Q: What is the target?

A: An ATPase with chaperone activity from Betaproteobacteria, possibly just one domain of it. The site is mostly helical, with nonpolar side chains among charged ones.

Q: Here is the target: MSESQSMPVPGSFLALYEHARHGPRVPMREIIERHEFCEDLAGMMREPARALLHEMGITESDVLERCHRGLLDPGSGLSRAEADWVVRRLAELLA

And the starting binder: EREREREREEIERRFRKFLRIFEKVERSFERRLEARGEEAEEEAEEEEDEEEDREERERDARRIFKLHEITFRMVFEFMEDTLLEALEEERR

The two are predicted to dock like this:
């Protein structure tokens, strides 16, 4: 039994792979694994982001912009599309 | 003069708030590792089976460490930016 099968990949994440028709097709198992990583990342960032909003007086838009910049750091191992997705997901989790 | 002292105290207060945020990140990381250790012990009670399962557990651990690395770095960069902005306001 695999826990990864219990989390459907949202259409917003699947859309990231619709534009990769020039290269080899990405297997669905990889898409599922990347989605789990991005979802977990957004979830893990939620508590620090809330603390920044409430304790430091930083606006939500500023928190999201700074998170986006950090996710684009090459050491993150995220594509730009994945970083964009994580920020949008984090915004949903903060609302 | 005395305004400079108040601004220094503000910077220190912000730094202490960041330390508390880092503590939350660390506790979240520890909790995830403890949960993973519990799952591994449950699997070990079953006979040690395939190389594939061992590789999956290793990938899981690397994933958790990577999530922590990214989160920690972002909070650190928030701290740097915030403290640099406070220093810029102090000078002007």
């Amino acid at each position: 039994m695999s826990e990864s099968q219990s989390m459907p990949v949202p259409g917003s994440f699947l859309a990231l792979y619709e534009h990769a028709r020039h290269g080899p097709r990405v297997p669905m198992r990889e898409i599922i694994e990347r989605h789990e990583f991005c979802e977990d990342l957004a979830g893990m960032m939620r508590e620090p982001a809330r603390a920044l909003l409430h304790e430091m007086g930083i606006t939500e838009s500023d928190v999201l912009e700074r998170c986006h910049r950090g996710l684009l750091d090459p050491g993150s191992g995220l594509s730009r599309a994945e970083a964009d997705w994580v920020v949008r997901r984090l915004a949903e989790l903060l609302a | 003069e005395r305004e400079r002292e108040r601004e220094r105290e503000e910077i220190e207060r912000r730094f202490r708030k960041f330390l508390r945020i880092f503590e939350k990140v660390e506790r979240s990381f520890e909790r995830r590792l403890e949960a993973r250790g519990e799952e591994a012990e449950e699997e070990a009670e079953e006979e040690e089976d395939e190389e594939e399962d061992r590789e999956e557990r290793e990938r899981d651990a690397r994933r958790i460490f990577k999530l922590h690395e990214i989160t920690f770095r972002m909070v650190f960069e928030f701290m740097e930016d915030t403290l640099l902005e406070a220093l810029e306001e102090e000078r002007r």

How are changes to the binder judged?

A: Each variant is compared with the working design, the best so far. Structures and binding outcomes all come from a model's predictions, not from measurement.

Q: Are Lys17Arg, Ile21Tyr, Arg73Asn and Thr82Glu worth making?

A: In the first helix, Lys17 touches target Glu55 and Met56, and Ile21 target Pro48, Ala51 and Leu52. In the second, Arg73 pairs with target Asp73, and Thr82 grazes the surface. Probably not: predicted binding falls sharply, with no reliable pose. Tyrosine may crowd its patch, but no change is isolated.

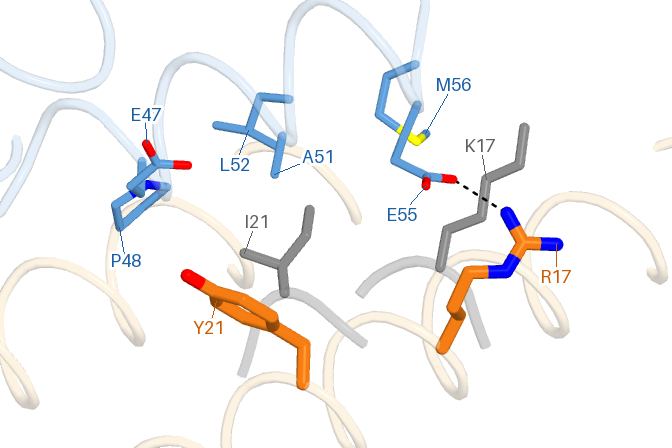
Ile21Tyr and Lys17Arg near target Pro48, Leu52 and Glu55, with old side chains gray, new ones orange and target residues blue. Each close-up shows one of several predicted models, with close polar atoms joined by dashes; the text goes by what most predictions agree on, which may be fewer bonds.

Q: Does a variant with Arg20Ile, Thr71Asp, Arg73Trp and Glu85Tyr bind more tightly?

A: Arg20, Arg73 and Glu85 form salt bridges with target Glu55, Asp73 and Arg66; Thr71 skims target Met44 and Met45. No, far less tightly, the model predicts, and placement is uncertain. Losing charge pairs while putting aspartate beside methionines could explain it.

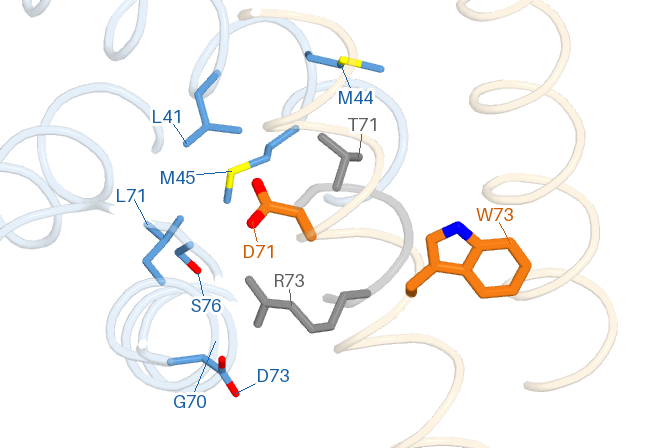
Arg73Trp and Thr71Asp, laid onto the earlier pose, near target Met44, Met45 and Asp73.

Q: Evaluate Arg20Ala, Lys24Ile, Val25Arg and Ile70His.

A: Arg20 and Lys24 pair with target Glu55, Val25 touches target Pro48, and Ile70 lies against target Phe37 and Leu41. The variant probably underperforms badly, with no dependable pose. It strips charge from polar contacts and adds polarity to greasy ones; either might hurt.

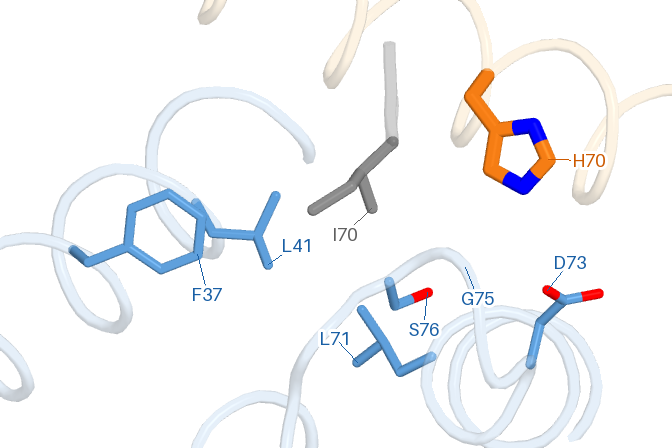
Ile70His, laid onto the earlier pose, near target Phe37, Leu41 and Ser76.

Q: Would Phe29Trp, Lys66Phe and Glu77Leu pay off?

A: Phe29 brushes target Met44, Lys66 rests on target Phe37 and hydrogen-bonds to the Gly75 backbone, and Glu77 sits near the like-charged target Asp73. Probably not: a large loss is predicted, and the model cannot settle the complex. Phenylalanine's side chain cannot donate lysine's hydrogen bond, which may contribute.

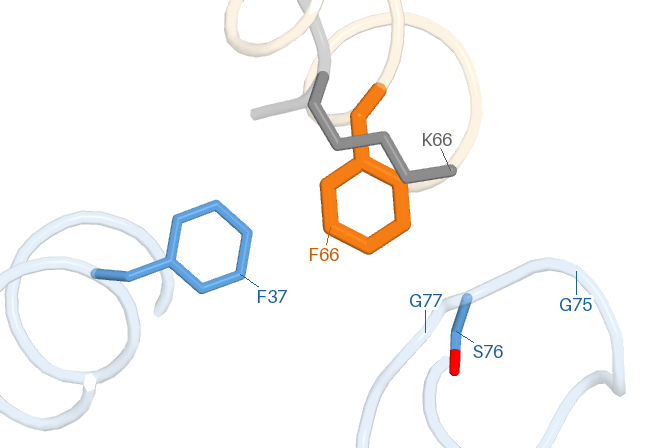
Lys66Phe near target Phe37 and Gly75.

Q: Does Met74Pro alone tighten binding?

A: Met74 nestles among target Met45, Cys67, Gly70 and Leu71. No, predicted binding is much weaker, without a credible pose. Proline lacks the backbone hydrogen a helix needs, so it probably distorts the second helix as well as shortening the side chain.

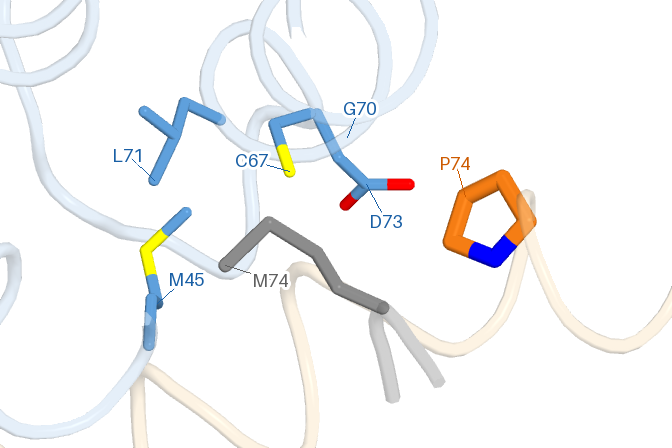
Met74Pro, laid onto the earlier pose, near target Met45, Cys67 and Leu71.

Q: How does Thr82Leu compare?

A: Thr82 only just reaches target Met56, Ile58 and Arg66. The variant probably outperforms the working design, and replaces it. Leu82 meets target Ile58, while binder Thr71 gains target Met45 and binder Asp81 pairs with target Arg66. The longer nonpolar side chain plausibly closes a gap.

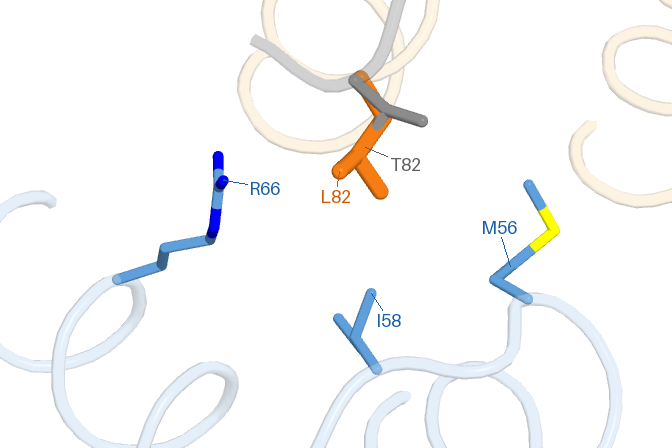
Thr82Leu near target Met56, Ile58 and Arg66.

Q: Is it worth adding Arg14Tyr, Val25Ile, His68Asn and Ile70Asp?

A: Arg14 touches target Met56, Val25 target Pro48, and Ile70 target Phe37 and Leu41; His68 grazes target Met44. Probably not: predicted binding drops steeply and the pose becomes unreliable. Burying aspartate on a nonpolar patch is a likely culprit, though unproven.

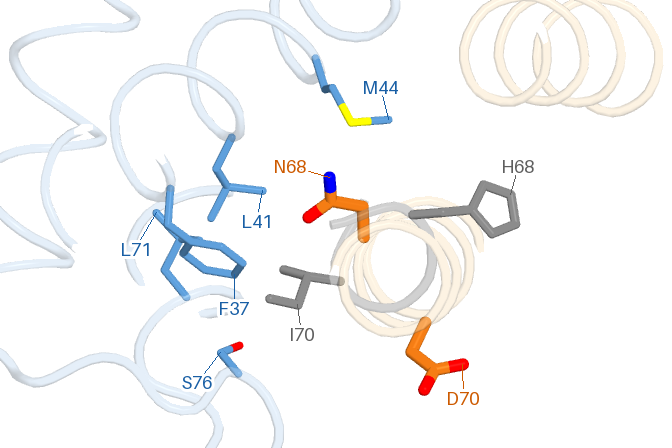
Ile70Asp and His68Asn, laid onto the earlier pose, near target Phe37, Leu41 and Met44.

Q: Is binding tighter with Leu67Ile?

A: Leu67 covers target Phe37, Asp40, Leu41 and Met44. No, it is predicted to be about as tight, so the working design stays. Ile67 covers the same residues, suggesting this patch accepts either branching pattern.

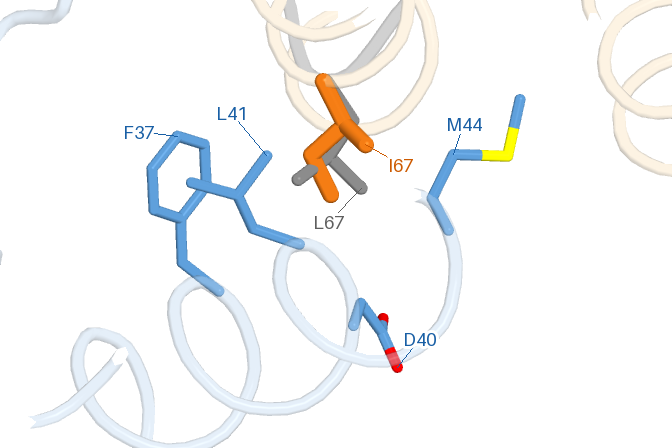
Leu67Ile near target Phe37, Asp40, Leu41 and Met44.

Q: Assess Leu67Ile together with Lys17Ile, Glu56Leu and Glu77Met.

A: Leu67 covers that same patch, Lys17 touches target Glu55 and Met56, binder Glu56 has no steady partner, and Glu77 is near target Asp73. This probably outperforms the working design, and all these changes carry forward. Ile17 keeps the packing without lysine's backbone hydrogen bond, and Met77 settles on target Gly70. Relieving charge repulsion may help, but the credit cannot be assigned.

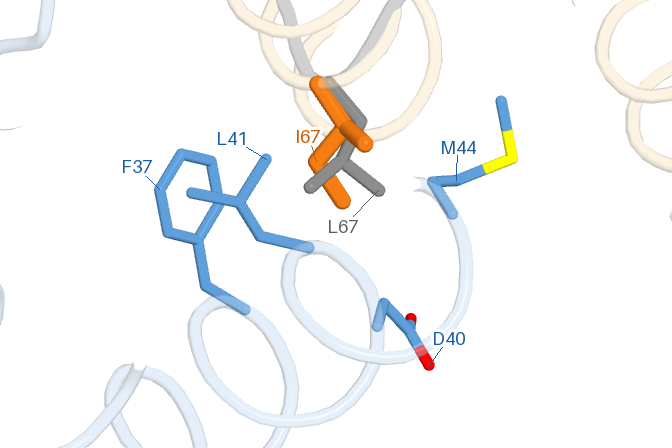
Leu67Ile in this combination, near target Phe37, Leu41 and Met44.

Q: Are Arg14Ile, Val25Ile and Phe78Tyr worthwhile?

A: Arg14 leans on target Met56, Val25 now barely reaches target Pro48, and Phe78 sits among target Leu52, Val63, Arg66 and Cys67. Probably not; binding is predicted to fall. Ile25 gains Pro48, but Ile14 nearly loses Met56. Tyr78 hydrogen-bonds to target Asp62 and leaves Cys67, so its hydroxyl may pull the ring out of place.

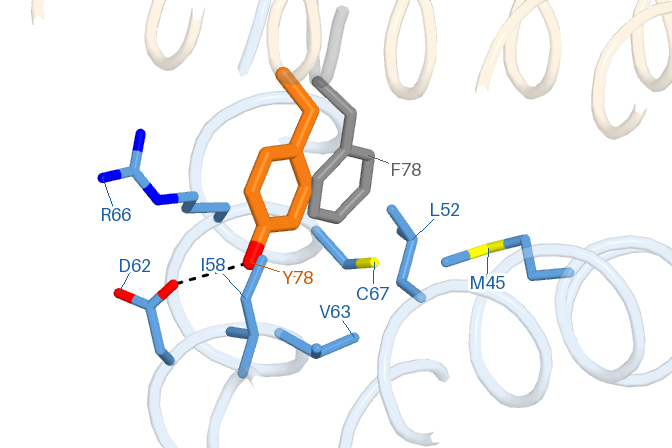
Phe78Tyr near target Leu52, Asp62, Val63 and Cys67.

Q: Do Ala40Ile, Met74Ile and Leu82Ser give tighter binding?

A: Ala40 has no steady contact, Met74 occupies the patch around target Met45 and Leu71, and Leu82 touches target Ile58. No, predicted binding is about equal, and nothing is kept. Ile74 retains methionine's partners, while Ser82 loses Ile58. That contact may be dispensable here, or offset by binder Val25 regaining target Pro48.

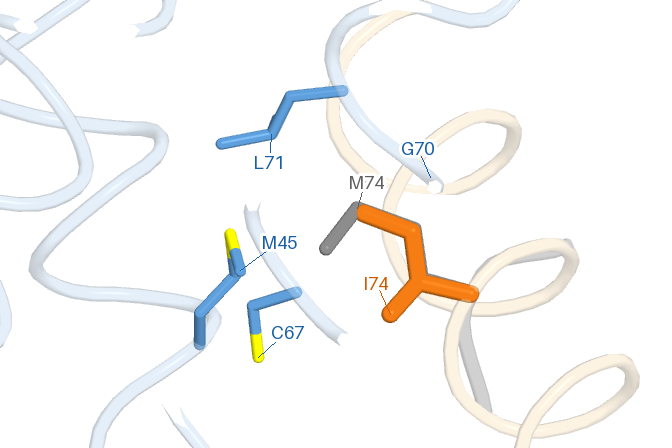
Met74Ile near target Met45, Cys67, Gly70 and Leu71.

Q: Evaluate Arg14Val, Phe18Trp, Ile67Val and Leu82Lys.

A: Arg14 and Phe18 share target Met56, Phe18 also meets target Leu52, Ile67 covers the target's Phe37 patch, and Leu82 touches target Ile58. The variant probably underperforms. Trp18 and Val67 keep their partners, but Val14 scarcely reaches Met56, and Lys82 brings positive charge near target Arg66. Either could cost binding.

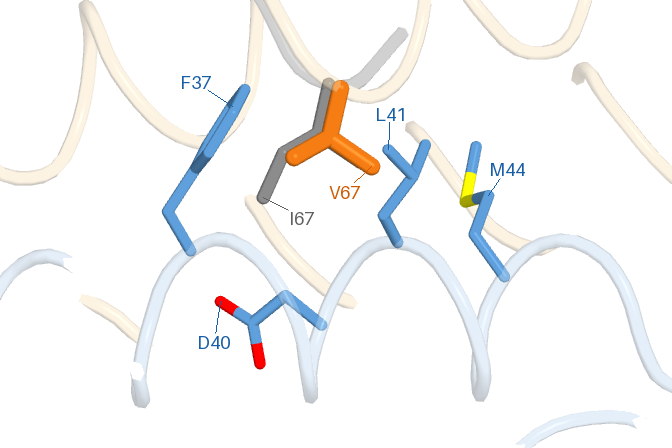
Ile67Val near target Phe37, Asp40, Leu41 and Met44.

Q: Would Phe18Ile, Arg73Lys and Glu85Asp be worth it?

A: Phe18 spans target Leu52 and Met56, Arg73 engages target Asp73 and Ser76, and Glu85 pairs with target Arg66. Probably not; a large fall is predicted. The salt bridges survive, but Ile18 loses Leu52 and Lys73 loses Ser76. Similar chemistry with less reach may not suffice.

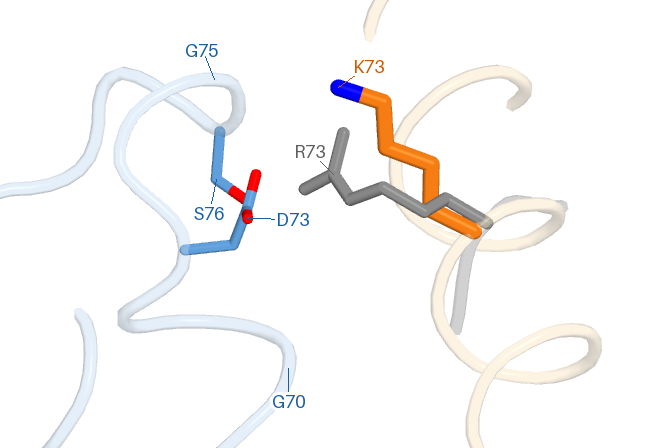
Arg73Lys near target Asp73 and Ser76.

Q: Does the variant with Glu39His, Asp60Gln and Asp81Glu bind more tightly?

A: Glu39 and Asp60 have no steady partners; Asp81 pairs with target Arg66 and Arg69. Yes, tighter binding is predicted, and this becomes the working design. Glu81 keeps those salt bridges. Binder Phe78 trades target Val63 for Met45, and binder Leu82 gains target Arg66. Glutamate's extra length may let the helix seat better, though the other changes could contribute.

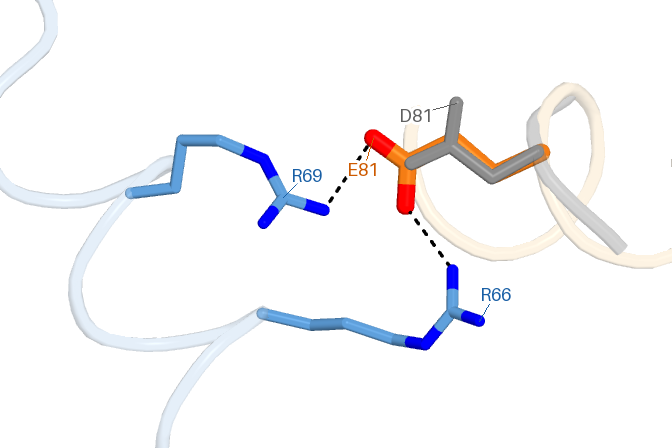
Asp81Glu near target Arg66 and Arg69.

Q: How do Arg32Lys, Ala61Val, Arg63Ser and Arg73Met compare?

A: Arg32 pairs with target Asp40, Arg63 with target Glu36 and Asp40, and Arg73 hydrogen-bonds to target Gly70 and Ser76; Ala61 has no steady contact. The variant probably matches the working design, which stays. Lys32 touches target Met44, Ser63 keeps only target Phe37, and Met73 loses steady contact. These polar links may add little, perhaps because water competes for them.

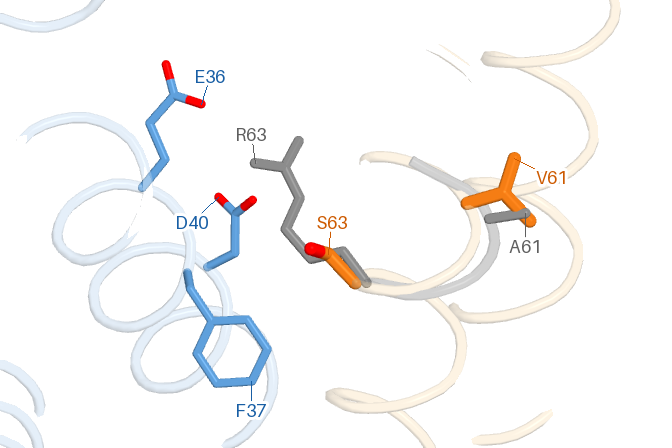
Arg63Ser and Ala61Val, with target Glu36, Phe37 and Asp40.

Q: Is there value in Phe18Asp, Arg20Lys and Met74Ile?

A: Phe18 covers target Leu52 and Met56, Arg20 pairs with target Glu55, and Met74 sits by target Met45 and Leu71. Probably not; predicted binding plunges. Lys20 and Ile74 keep their partners, whereas Asp18 hardly reaches Met56. Since Met74Ile appeared in a neutral variant, losing the aromatic ring is the likeliest cause.

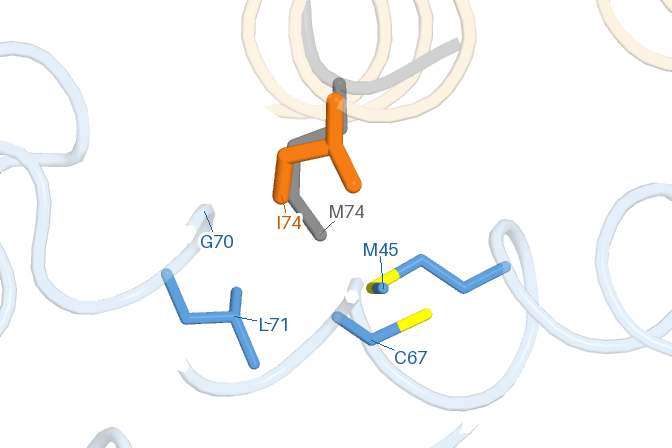
Met74Ile in this combination, near target Met45, Cys67 and Leu71.

Q: Do Lys66Tyr, Ile70Asp, Met77Tyr and Phe78Met tighten binding?

A: Lys66 and Ile70 share target Phe37, Met77 touches target Gly70, and Phe78 meets target Met45, Leu52, Arg66 and Cys67. No, far weaker binding is expected, with no trustworthy pose. Aspartate at binder position 70 is again a suspect, as is an aromatic at 66.

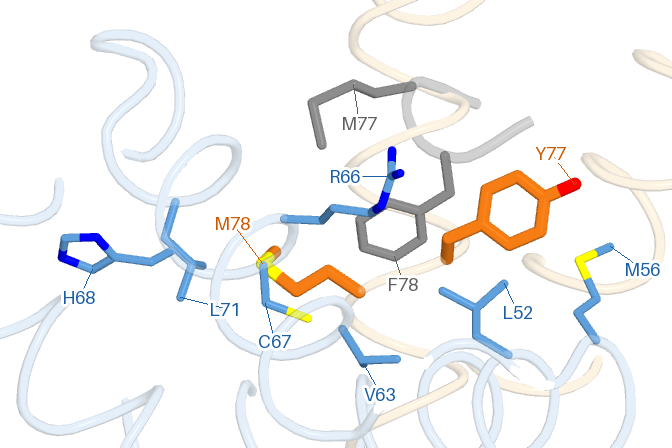
Phe78Met and Met77Tyr, laid onto the earlier pose, near target Leu52, Arg66 and Cys67.

Q: Evaluate Arg63His, Thr71Tyr, Val75Met and Glu81Gln.

A: Arg63 pairs with target Glu36 and Asp40, and Glu81 with target Arg66 and Arg69. Thr71 touches target Met45, and Val75 target Pro48. The variant probably underperforms by a wide margin. His63 and Gln81 make hydrogen bonds instead of salt bridges, Tyr71 shifts to Pro48, and Met75 barely makes contact. Because Arg63 was lost in a neutral variant, crowding or neutralizing Glu81 seems the likelier explanation.

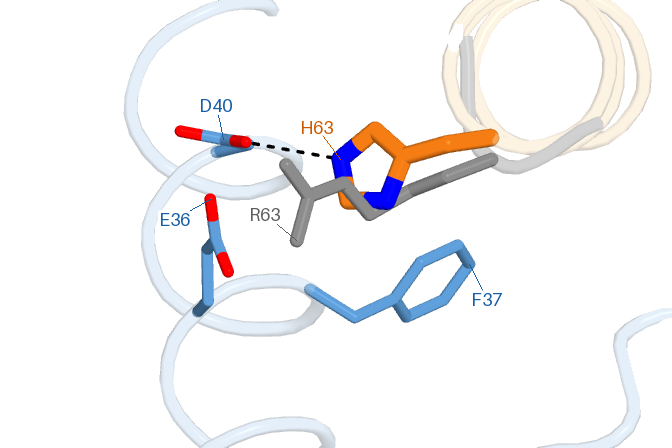
Arg63His near target Glu36, Phe37 and Asp40.

Q: Which design is best overall?

A: The one carrying Lys17Ile, Glu39His, Glu56Leu, Asp60Gln, Leu67Ile, Glu77Met, Asp81Glu and Thr82Leu. It is predicted to bind far better than the start, with a confidently modelled interface.

Its sequence: EREREREREEIERRFRIFLRIFEKVERSFERRLEARGEHAEEEAEEEEDEEEDRELRERQARRIFKIHEITFRMVFMFMEELLLEALEEERR

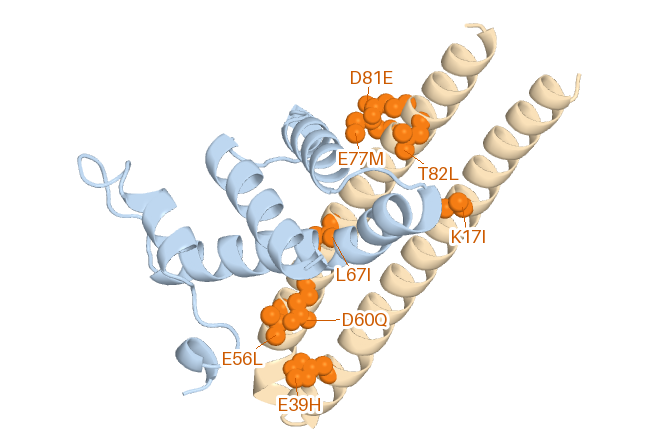
The final complex, target pale blue and binder pale orange, with side chains that differ from the start as orange spheres.

Q: What does this target want from a binder?

A: The predictions favor a nonpolar core on intact helices: Phe18 against target Leu52 and Met56, Ile21 on target Pro48, leucine or isoleucine at 67 and Ile70 over target Phe37 and Leu41, methionine or isoleucine at 74, and Phe78 by target Leu52 and Cys67. Around that, they favor Ile17, Met77 and Leu82, a long side chain at 14, and glutamates at 81 and 85 facing target Arg66. The arginines at 32, 63 and 73 look more negotiable.

They disfavor proline at 74 and, less certainly because those changes came in groups, aspartate at 18 or 70, aromatics at 66, bulk at 71, and positive charge near target Arg66.